# Nanobody variants against aspartate 1-decarboxylase

The target is aspartate 1-decarboxylase from Gammaproteobacteria.

Target sequence: MKRIFLSAKLHKVTTTAVELNYEGSCEIDGVLLDAAGIGAFEQIQIYNINNGNRFTTYTILGKDNSGIISVNGAAARKVNVGDVLIIAAYALYSEEELEGYAPRLCYVNNKNILTKISTGSKKSSLY

Starting nanobody, numbered sequentially along the chain: QVQLVESGGGLVQPGGSLRLSCAASGFTFSDYFMTWVRQAPGKGPEWIATIFVRGSTQYADSTKGRFTISRDNAKNTLYLQMTSLKPEDTALYYCARDVLGDDGPLEFEYRGPGTQVTVSS

Predicted starting complex, target first:
Amino acid sequence: MKRIFLSAKLHKVTTTAVELNYEGSCEIDGVLLDAAGIGAFEQIQIYNINNGNRFTTYTILGKDNSGIISVNGAAARKVNVGDVLIIAAYALYSEEELEGYAPRLCYVNNKNILTKISTGSKKSSLY
Amino acid sequence: QVQLVESGGGLVQPGGSLRLSCAASGFTFSDYFMTWVRQAPGKGPEWIATIFVRGSTQYADSTKGRFTISRDNAKNTLYLQMTSLKPEDTALYYCARDVLGDDGPLEFEYRGPGTQVTVSS
Repeated sequence: MKRIFLSAKLHKVTTTAVELNYEGSCEIDGVLLDAAGIGAFEQIQIYNINNGNRFTTYTILGKDNSGIISVNGAAARKVNVGDVLIIAAYALYSEEELEGYAPRLCYVNNKNILTKISTGSKKSSLY
Repeated sequence: QVQLVESGGGLVQPGGSLRLSCAASGFTFSDYFMTWVRQAPGKGPEWIATIFVRGSTQYADSTKGRFTISRDNAKNTLYLQMTSLKPEDTALYYCARDVLGDDGPLEFEYRGPGTQVTVSS
């Protein structure tokens, strides 16, 4: 049996751009994607802390160390520049894969520069 | 069984260069981000640079532009190329697996014993 678990999170990143007329996506600094283990074109969930909006999109690779977080397309109506977002990726895990389960929890400063990566720290029971 | 062993340290004059190596064994090296940390006498540990799985890098401001982190996954080896060395760079340099920032206590086996770099005339 496979279960959906959190694979990675970018915690409290700041939106740097919204581009209504661009194709739907979220452009993310490549360092953040690499650190989180999130690939280009991978599905993500975005939770807007400022207004409570939640939506699904996919990533595109942004310039490394730029701090870019750009919400593009129709989802630009759900986000303003300066809004604080949680960006989460989920994956299907087998029970065997869950034995070593260690999600990447990435934390940033107000310029979207990585300050900490955690793996959920404690080896809690998954069930 | 995780082992990290640093080498390449030594005595060097100001303005000089050194290349540090970290040989890794006991784990799948290519699956992990790797970090260089230094500790000067009487100081706490200082994060220097991290290289992530796909090759993205991040550097501390104190060493940006002077130090270059790299990896060779085929050789299970992490590198730190240091240039324009200053007396303030004198420290024990060690590599670590899964360290970035203030991520709590590290298990001792996830870092090496270090290699000493001394910058003095």

All structures here are computer models, and all binding effects are predicted from them rather than measured.

## Trial 1: F52->R

Binder F52, in CDR2, rests against target V31, D34, A35, L114 and I117. For the F52->R variant, the interface is predicted to bind far worse than the starting one. No reliable bound arrangement emerges. The likely reason is that a charged, flexible arginine cannot replace an aromatic ring on this mostly hydrophobic patch, and F52 stays.

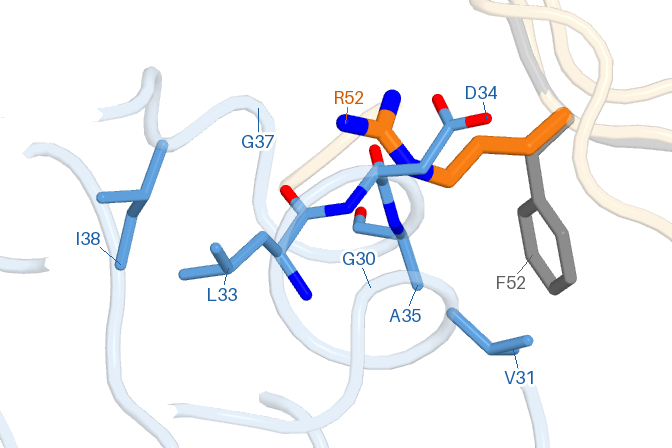
F52->R overlaid on the earlier pose, with the old side chain gray, the new one orange, and target residues including V31, D34 and A35 blue. In every panel, a dashed line is a polar contact in that particular model; only those that persist from model to model count as bonds in the text.

## Trial 2: D102->T

Binder D102, in CDR3, only grazes target T115. The predicted bottom line on D102->T is improved binding, and the variant becomes the running best. T102 sits against target T115 and forms a backbone-to-backbone hydrogen bond with it, while binder L100 gains a similar bond to target I117. Threonine favors extended backbones, which may help CDR3 pair with this target strand.

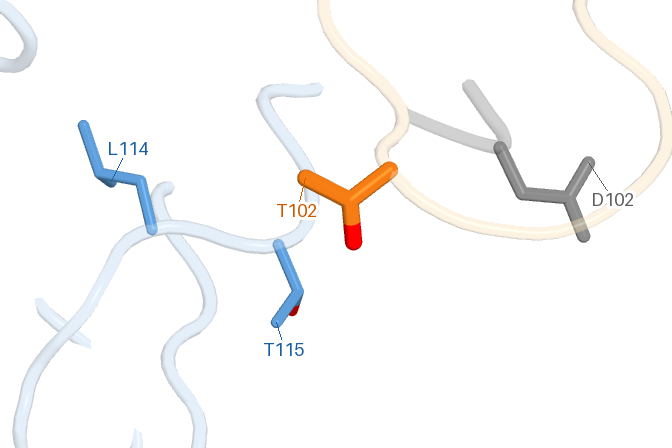
D102->T beside target L114 and T115, with the earlier binder overlaid on the new pose.

## Trial 3: F33->M, V53->K, S56->I

Binder F33, in CDR1, touches target I117, and the V53 backbone hydrogen-bonds to target D34. Binder S56 lies against target V31 and hydrogen-bonds to D34 and D64. With F33->M, V53->K and S56->I, computed binding comes out far weaker than for the running best. The variant cannot be placed with confidence. Losing the serine hydroxyl is a plausible cause, though the three edits are not separated.

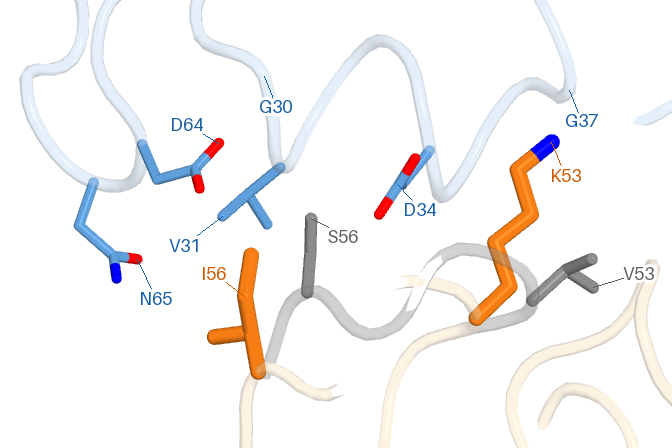
S56->I and V53->K near target V31, D34, D64 and N65.

## Trial 4: Q58->L

Binder Q58, in CDR2, touches target L114 and hydrogen-bonds to its backbone. Swap in Q58->L and the nanobody is expected to bind much like the running best, so Q58 stays.

L58 contacts target L114, T115 and I117 in a shifted pose. Binder R54 gains a salt bridge to target D64, and binder L100 reaches target R104 and T119. However, binder F33 loses target I117, and binder F52 loses target V31 and L114. The gains and losses appear to cancel.

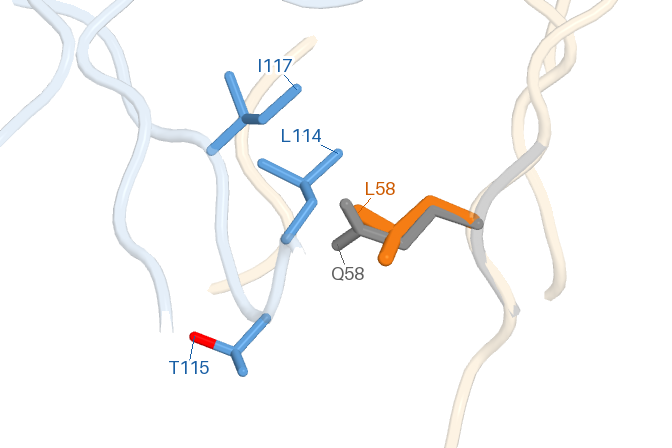
Q58->L with target L114, T115 and I117, the earlier binder overlaid on the new pose.

## Trial 5: Q58->E

Q58->E puts an acid in place of the binder amide that bonds to target L114. As far as predicted binding goes, the edit is strongly detrimental. E58 leaves target L114 and only brushes V31 and N65. Leucine also lacks the hydrogen bond yet is tolerated, so the probable problem is a negative charge beside a hydrophobic residue, with no new packing to compensate.

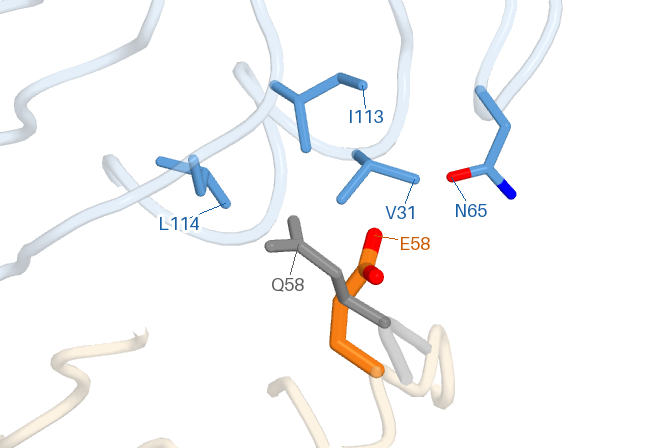
Q58->E among target V31, N65, I113 and L114.

## Trial 6: R54->K

Binder R54, in CDR2, leans on target D34 and hydrogen-bonds to it through the binder backbone. Modelled affinity following R54->K turns out essentially unchanged, and the running best stands. K54 makes the same contacts, presumably because it too is long and positive, and the bond needs only the backbone.

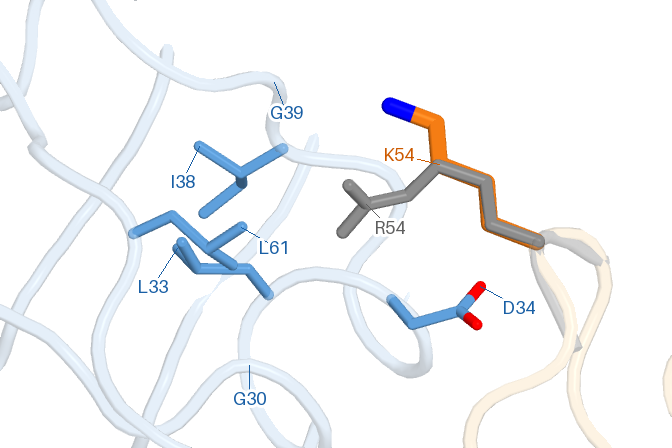
R54->K near target L33, D34 and I38.

## Trial 7: S56->R, D98->L, L100->P

Binder S56 bonds to target D34 and D64, while binder D98 has no consistent target contact. Binder L100 lies along target L114 to I117, pairing backbones with I117. For the variant with S56->R, D98->L and L100->P, the interface is predicted to bind far worse. No dependable pose is found. Arginine may crowd the serine's site, and proline lacks the backbone NH used in strand pairing, but no single edit can be blamed.

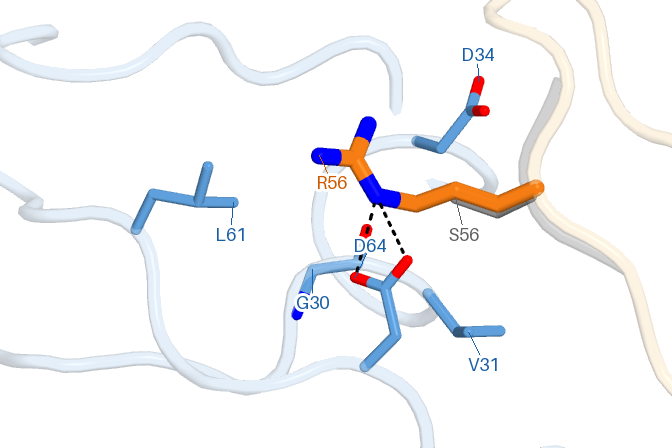
S56->R near target V31, D34 and D64.

## Trial 8: G55->A

The backbone of binder G55, in CDR2, hydrogen-bonds to target D34. The bottom line on G55->A is that computed binding is about the same, and the edit is not kept. A55 retains the bond, suggesting that the loop does not depend on glycine's flexibility here.

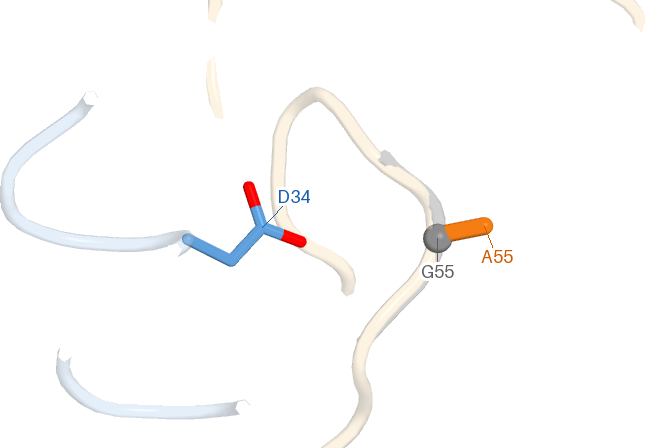
G55->A beside target D34.

## Trial 9: R54->K, G101->D, E109->D

Binder R54 contacts target D34. In CDR3, G101 skims target T115 and K116, and binder E109 makes no lasting contact. With R54->K, G101->D and E109->D, predicted binding comes out stronger than for the running best, and all three edits carry forward.

K54 keeps its hold on target D34, and binder D109 remains off the interface. D101 now rests against target K116, and binder T102 adds a hydrogen bond to the target T115 backbone. Since R54->K alone is neutral, the gain probably comes from CDR3. An acid beside a lysine makes G101->D the natural candidate, but it is not tested alone.

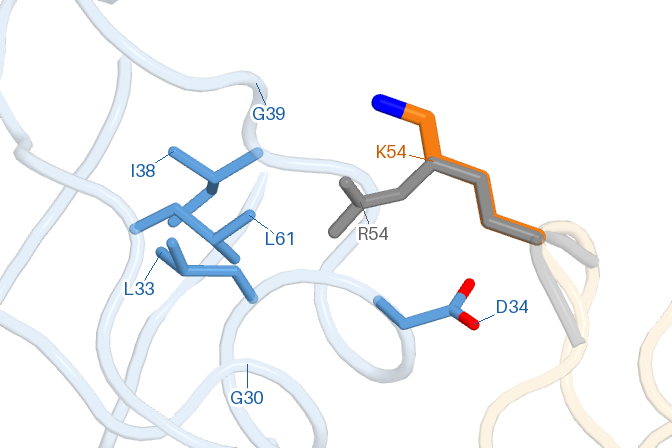
R54->K with target G30, L33, D34 and I38.

## Trial 10: Y32->H, F33->Y, D103->E

Binder Y32 has no stable target contact, F33 touches target R104 and I117, and binder D103 just reaches target T115. Swap in Y32->H, F33->Y and D103->E and the nanobody ends up a stronger predicted binder, becoming the running best. H32 stays out of contact, Y33 retains only target I117, and E103 settles against target T115. Glutamate's longer reach may help, although the credit belongs to the set.

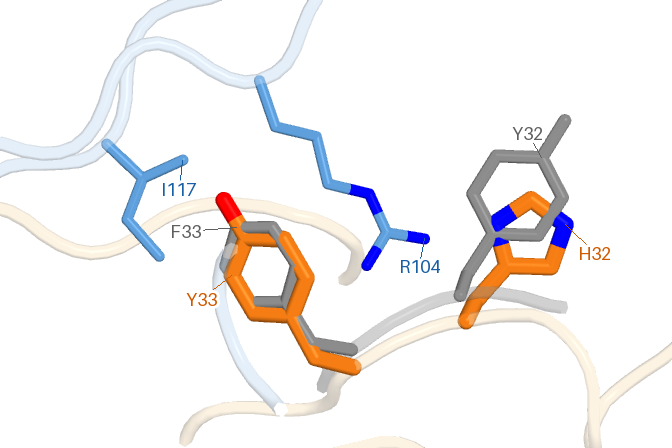
F33->Y and Y32->H with target R104 and I117.

## Trial 11: T102->Q

Binder T102 sits against target T115 and bonds to its backbone through both main chain and side chain. As far as modelled binding goes, T102->Q is detrimental. Q102 keeps the backbone pairing and packing, but its side chain bonds to the target L114 backbone instead. Binder L100 loses its packing with target L114, as does binder E103 with target T115. The longer side chain seems to unsettle its neighbors.

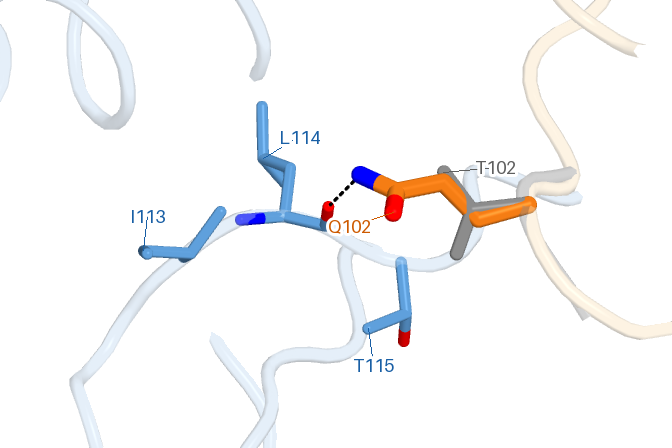
T102->Q beside target I113, L114 and T115.

## Trial 12: F52->I, D101->T, T102->Y

Binder F52 covers the target's hydrophobic patch, while D101 and T102 meet target K116 and T115, respectively. Computed affinity following F52->I, D101->T and T102->Y turns out far lower. The pose is too uncertain to assign contacts. Isoleucine may cover less of the patch than the ring does, though either CDR3 edit could also contribute.

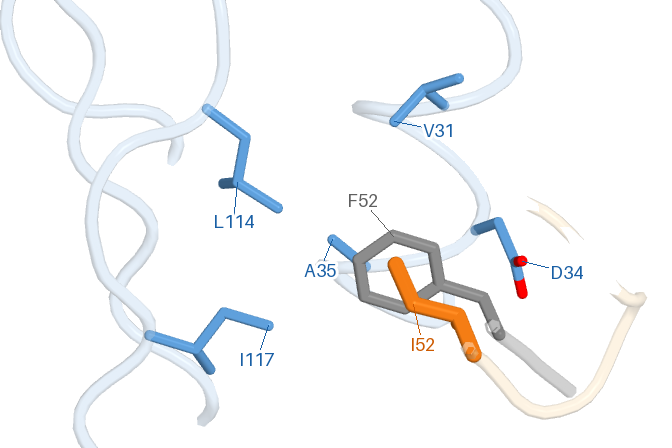
F52->I with target V31, D34, A35, L114 and I117.

## Trial 13: S56->Y, T102->S, E103->N

Binder S56 bonds to target D34 and D64, and binder T102 and E103 both touch target T115. For the variant with S56->Y, T102->S and E103->N, the interface is expected to bind far worse. No convincing complex forms in the model. As in trials 3 and 7, a larger residue replaces S56, which suggests a tight site, but other edits accompany it each time.

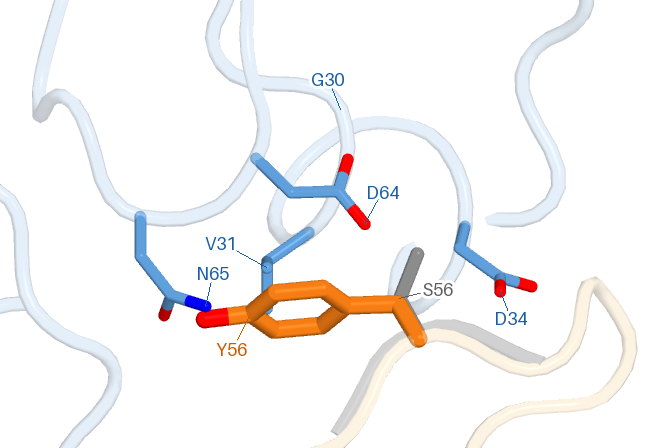
S56->Y overlaid on the earlier pose, near target V31, D34 and D64.

## Trial 14: V53->E, L100->F, T102->Y

The binder V53 backbone bonds to target D34, while binder L100 and T102 pair with target I117 and T115. The predicted bottom line on V53->E, L100->F and T102->Y is much poorer binding.

E53 keeps its backbone bond and forms a salt bridge with target R104, but brings negative charge close to target D34. Both new rings preserve the strand pairing, although Y102 lacks threonine's extra hydrogen bond. Binder Q58 trades target L114 for V31 and N65, binder F52 loses target V31, and binder D101 gains a salt bridge to target K116. Repulsion and the lost contacts may together outweigh the new salt bridges.

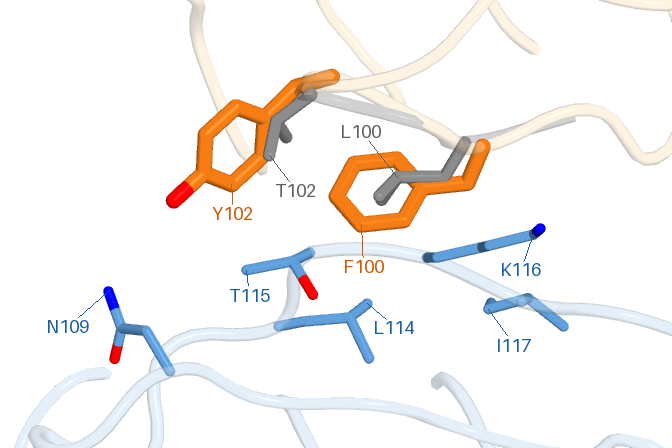
L100->F and T102->Y along target L114, T115, K116 and I117.

## Trial 15: G55->F

Binder G55 meets target D34 only through a backbone hydrogen bond. With G55->F, modelled binding comes out about equal to the running best, so glycine stays. F55 keeps the bond and adds no contact. Together with the alanine result, this suggests that side chains here point away from the target.

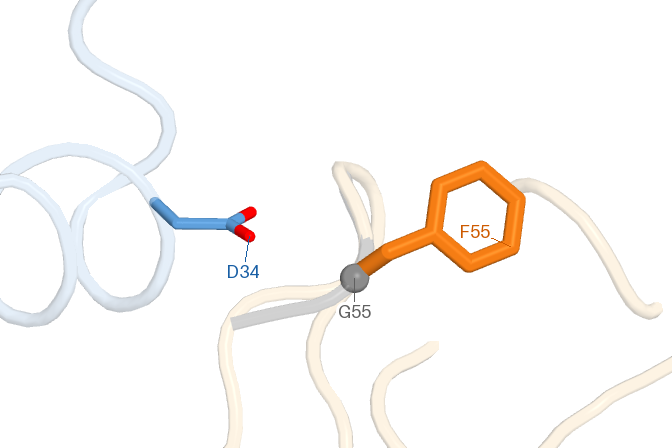
G55->F beside target D34.

## Trial 16: Y33->A

The ring of binder Y33 rests on target I117. Swap in Y33->A and the nanobody ends up a weaker binder in the prediction. A33 scarcely reaches I117, so lost hydrophobic packing is the likely cost.

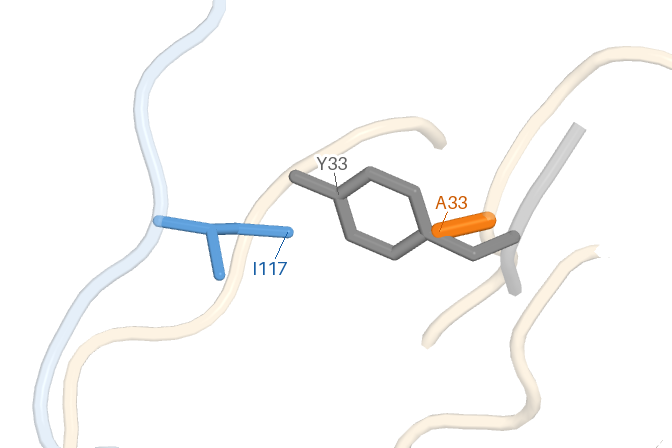
Y33->A beside target I117.

## The best design and what the target wants

The best design comes from trial 10 and is predicted to bind far better than the start. It carries Y32->H, F33->Y, R54->K, G101->D, D102->T, D103->E and E109->D.

Final sequence: QVQLVESGGGLVQPGGSLRLSCAASGFTFSDHYMTWVRQAPGKGPEWIATIFVKGSTQYADSTKGRFTISRDNAKNTLYLQMTSLKPEDTALYYCARDVLDTEGPLEFDYRGPGTQVTVSS

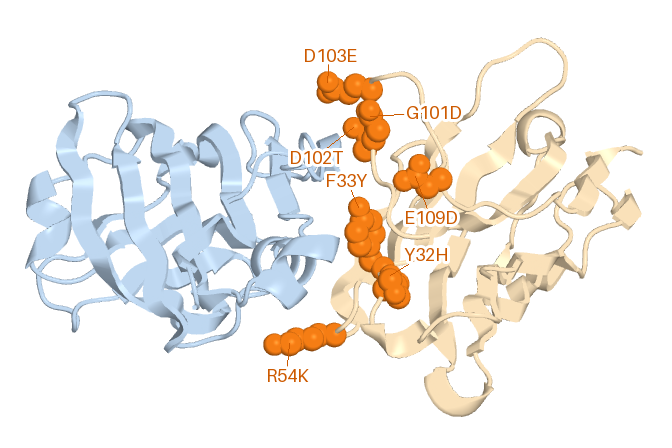
The final complex, with the target pale blue, the binder pale orange and side chains that differ from the start as orange spheres.

The predictions favor aromatic cover for the target's hydrophobic patch: phenylalanine at binder position 52 over target V31, A35, L114 and I117, and a ring at binder position 33 against I117. The backbone of binder residues 53 to 56 grips target D34. Position 54 accepts arginine or lysine, position 55 tolerates small or large residues, and a small hydroxyl side chain looks safest at 56. Position 58 suits uncharged glutamine or leucine.

In CDR3, the predictions favor pairing with the target strand from T115 to I117, using leucine at binder position 100 and threonine, rather than aspartate or glutamine, at 102. Acids at 101 and 103 fit well, though their support comes from combined edits.

Single edits to the binder argue against arginine at 52, glutamate at 58 and alanine at 33. Combined edits argue more tentatively against bulk at 56, charge at 53 and proline at 100.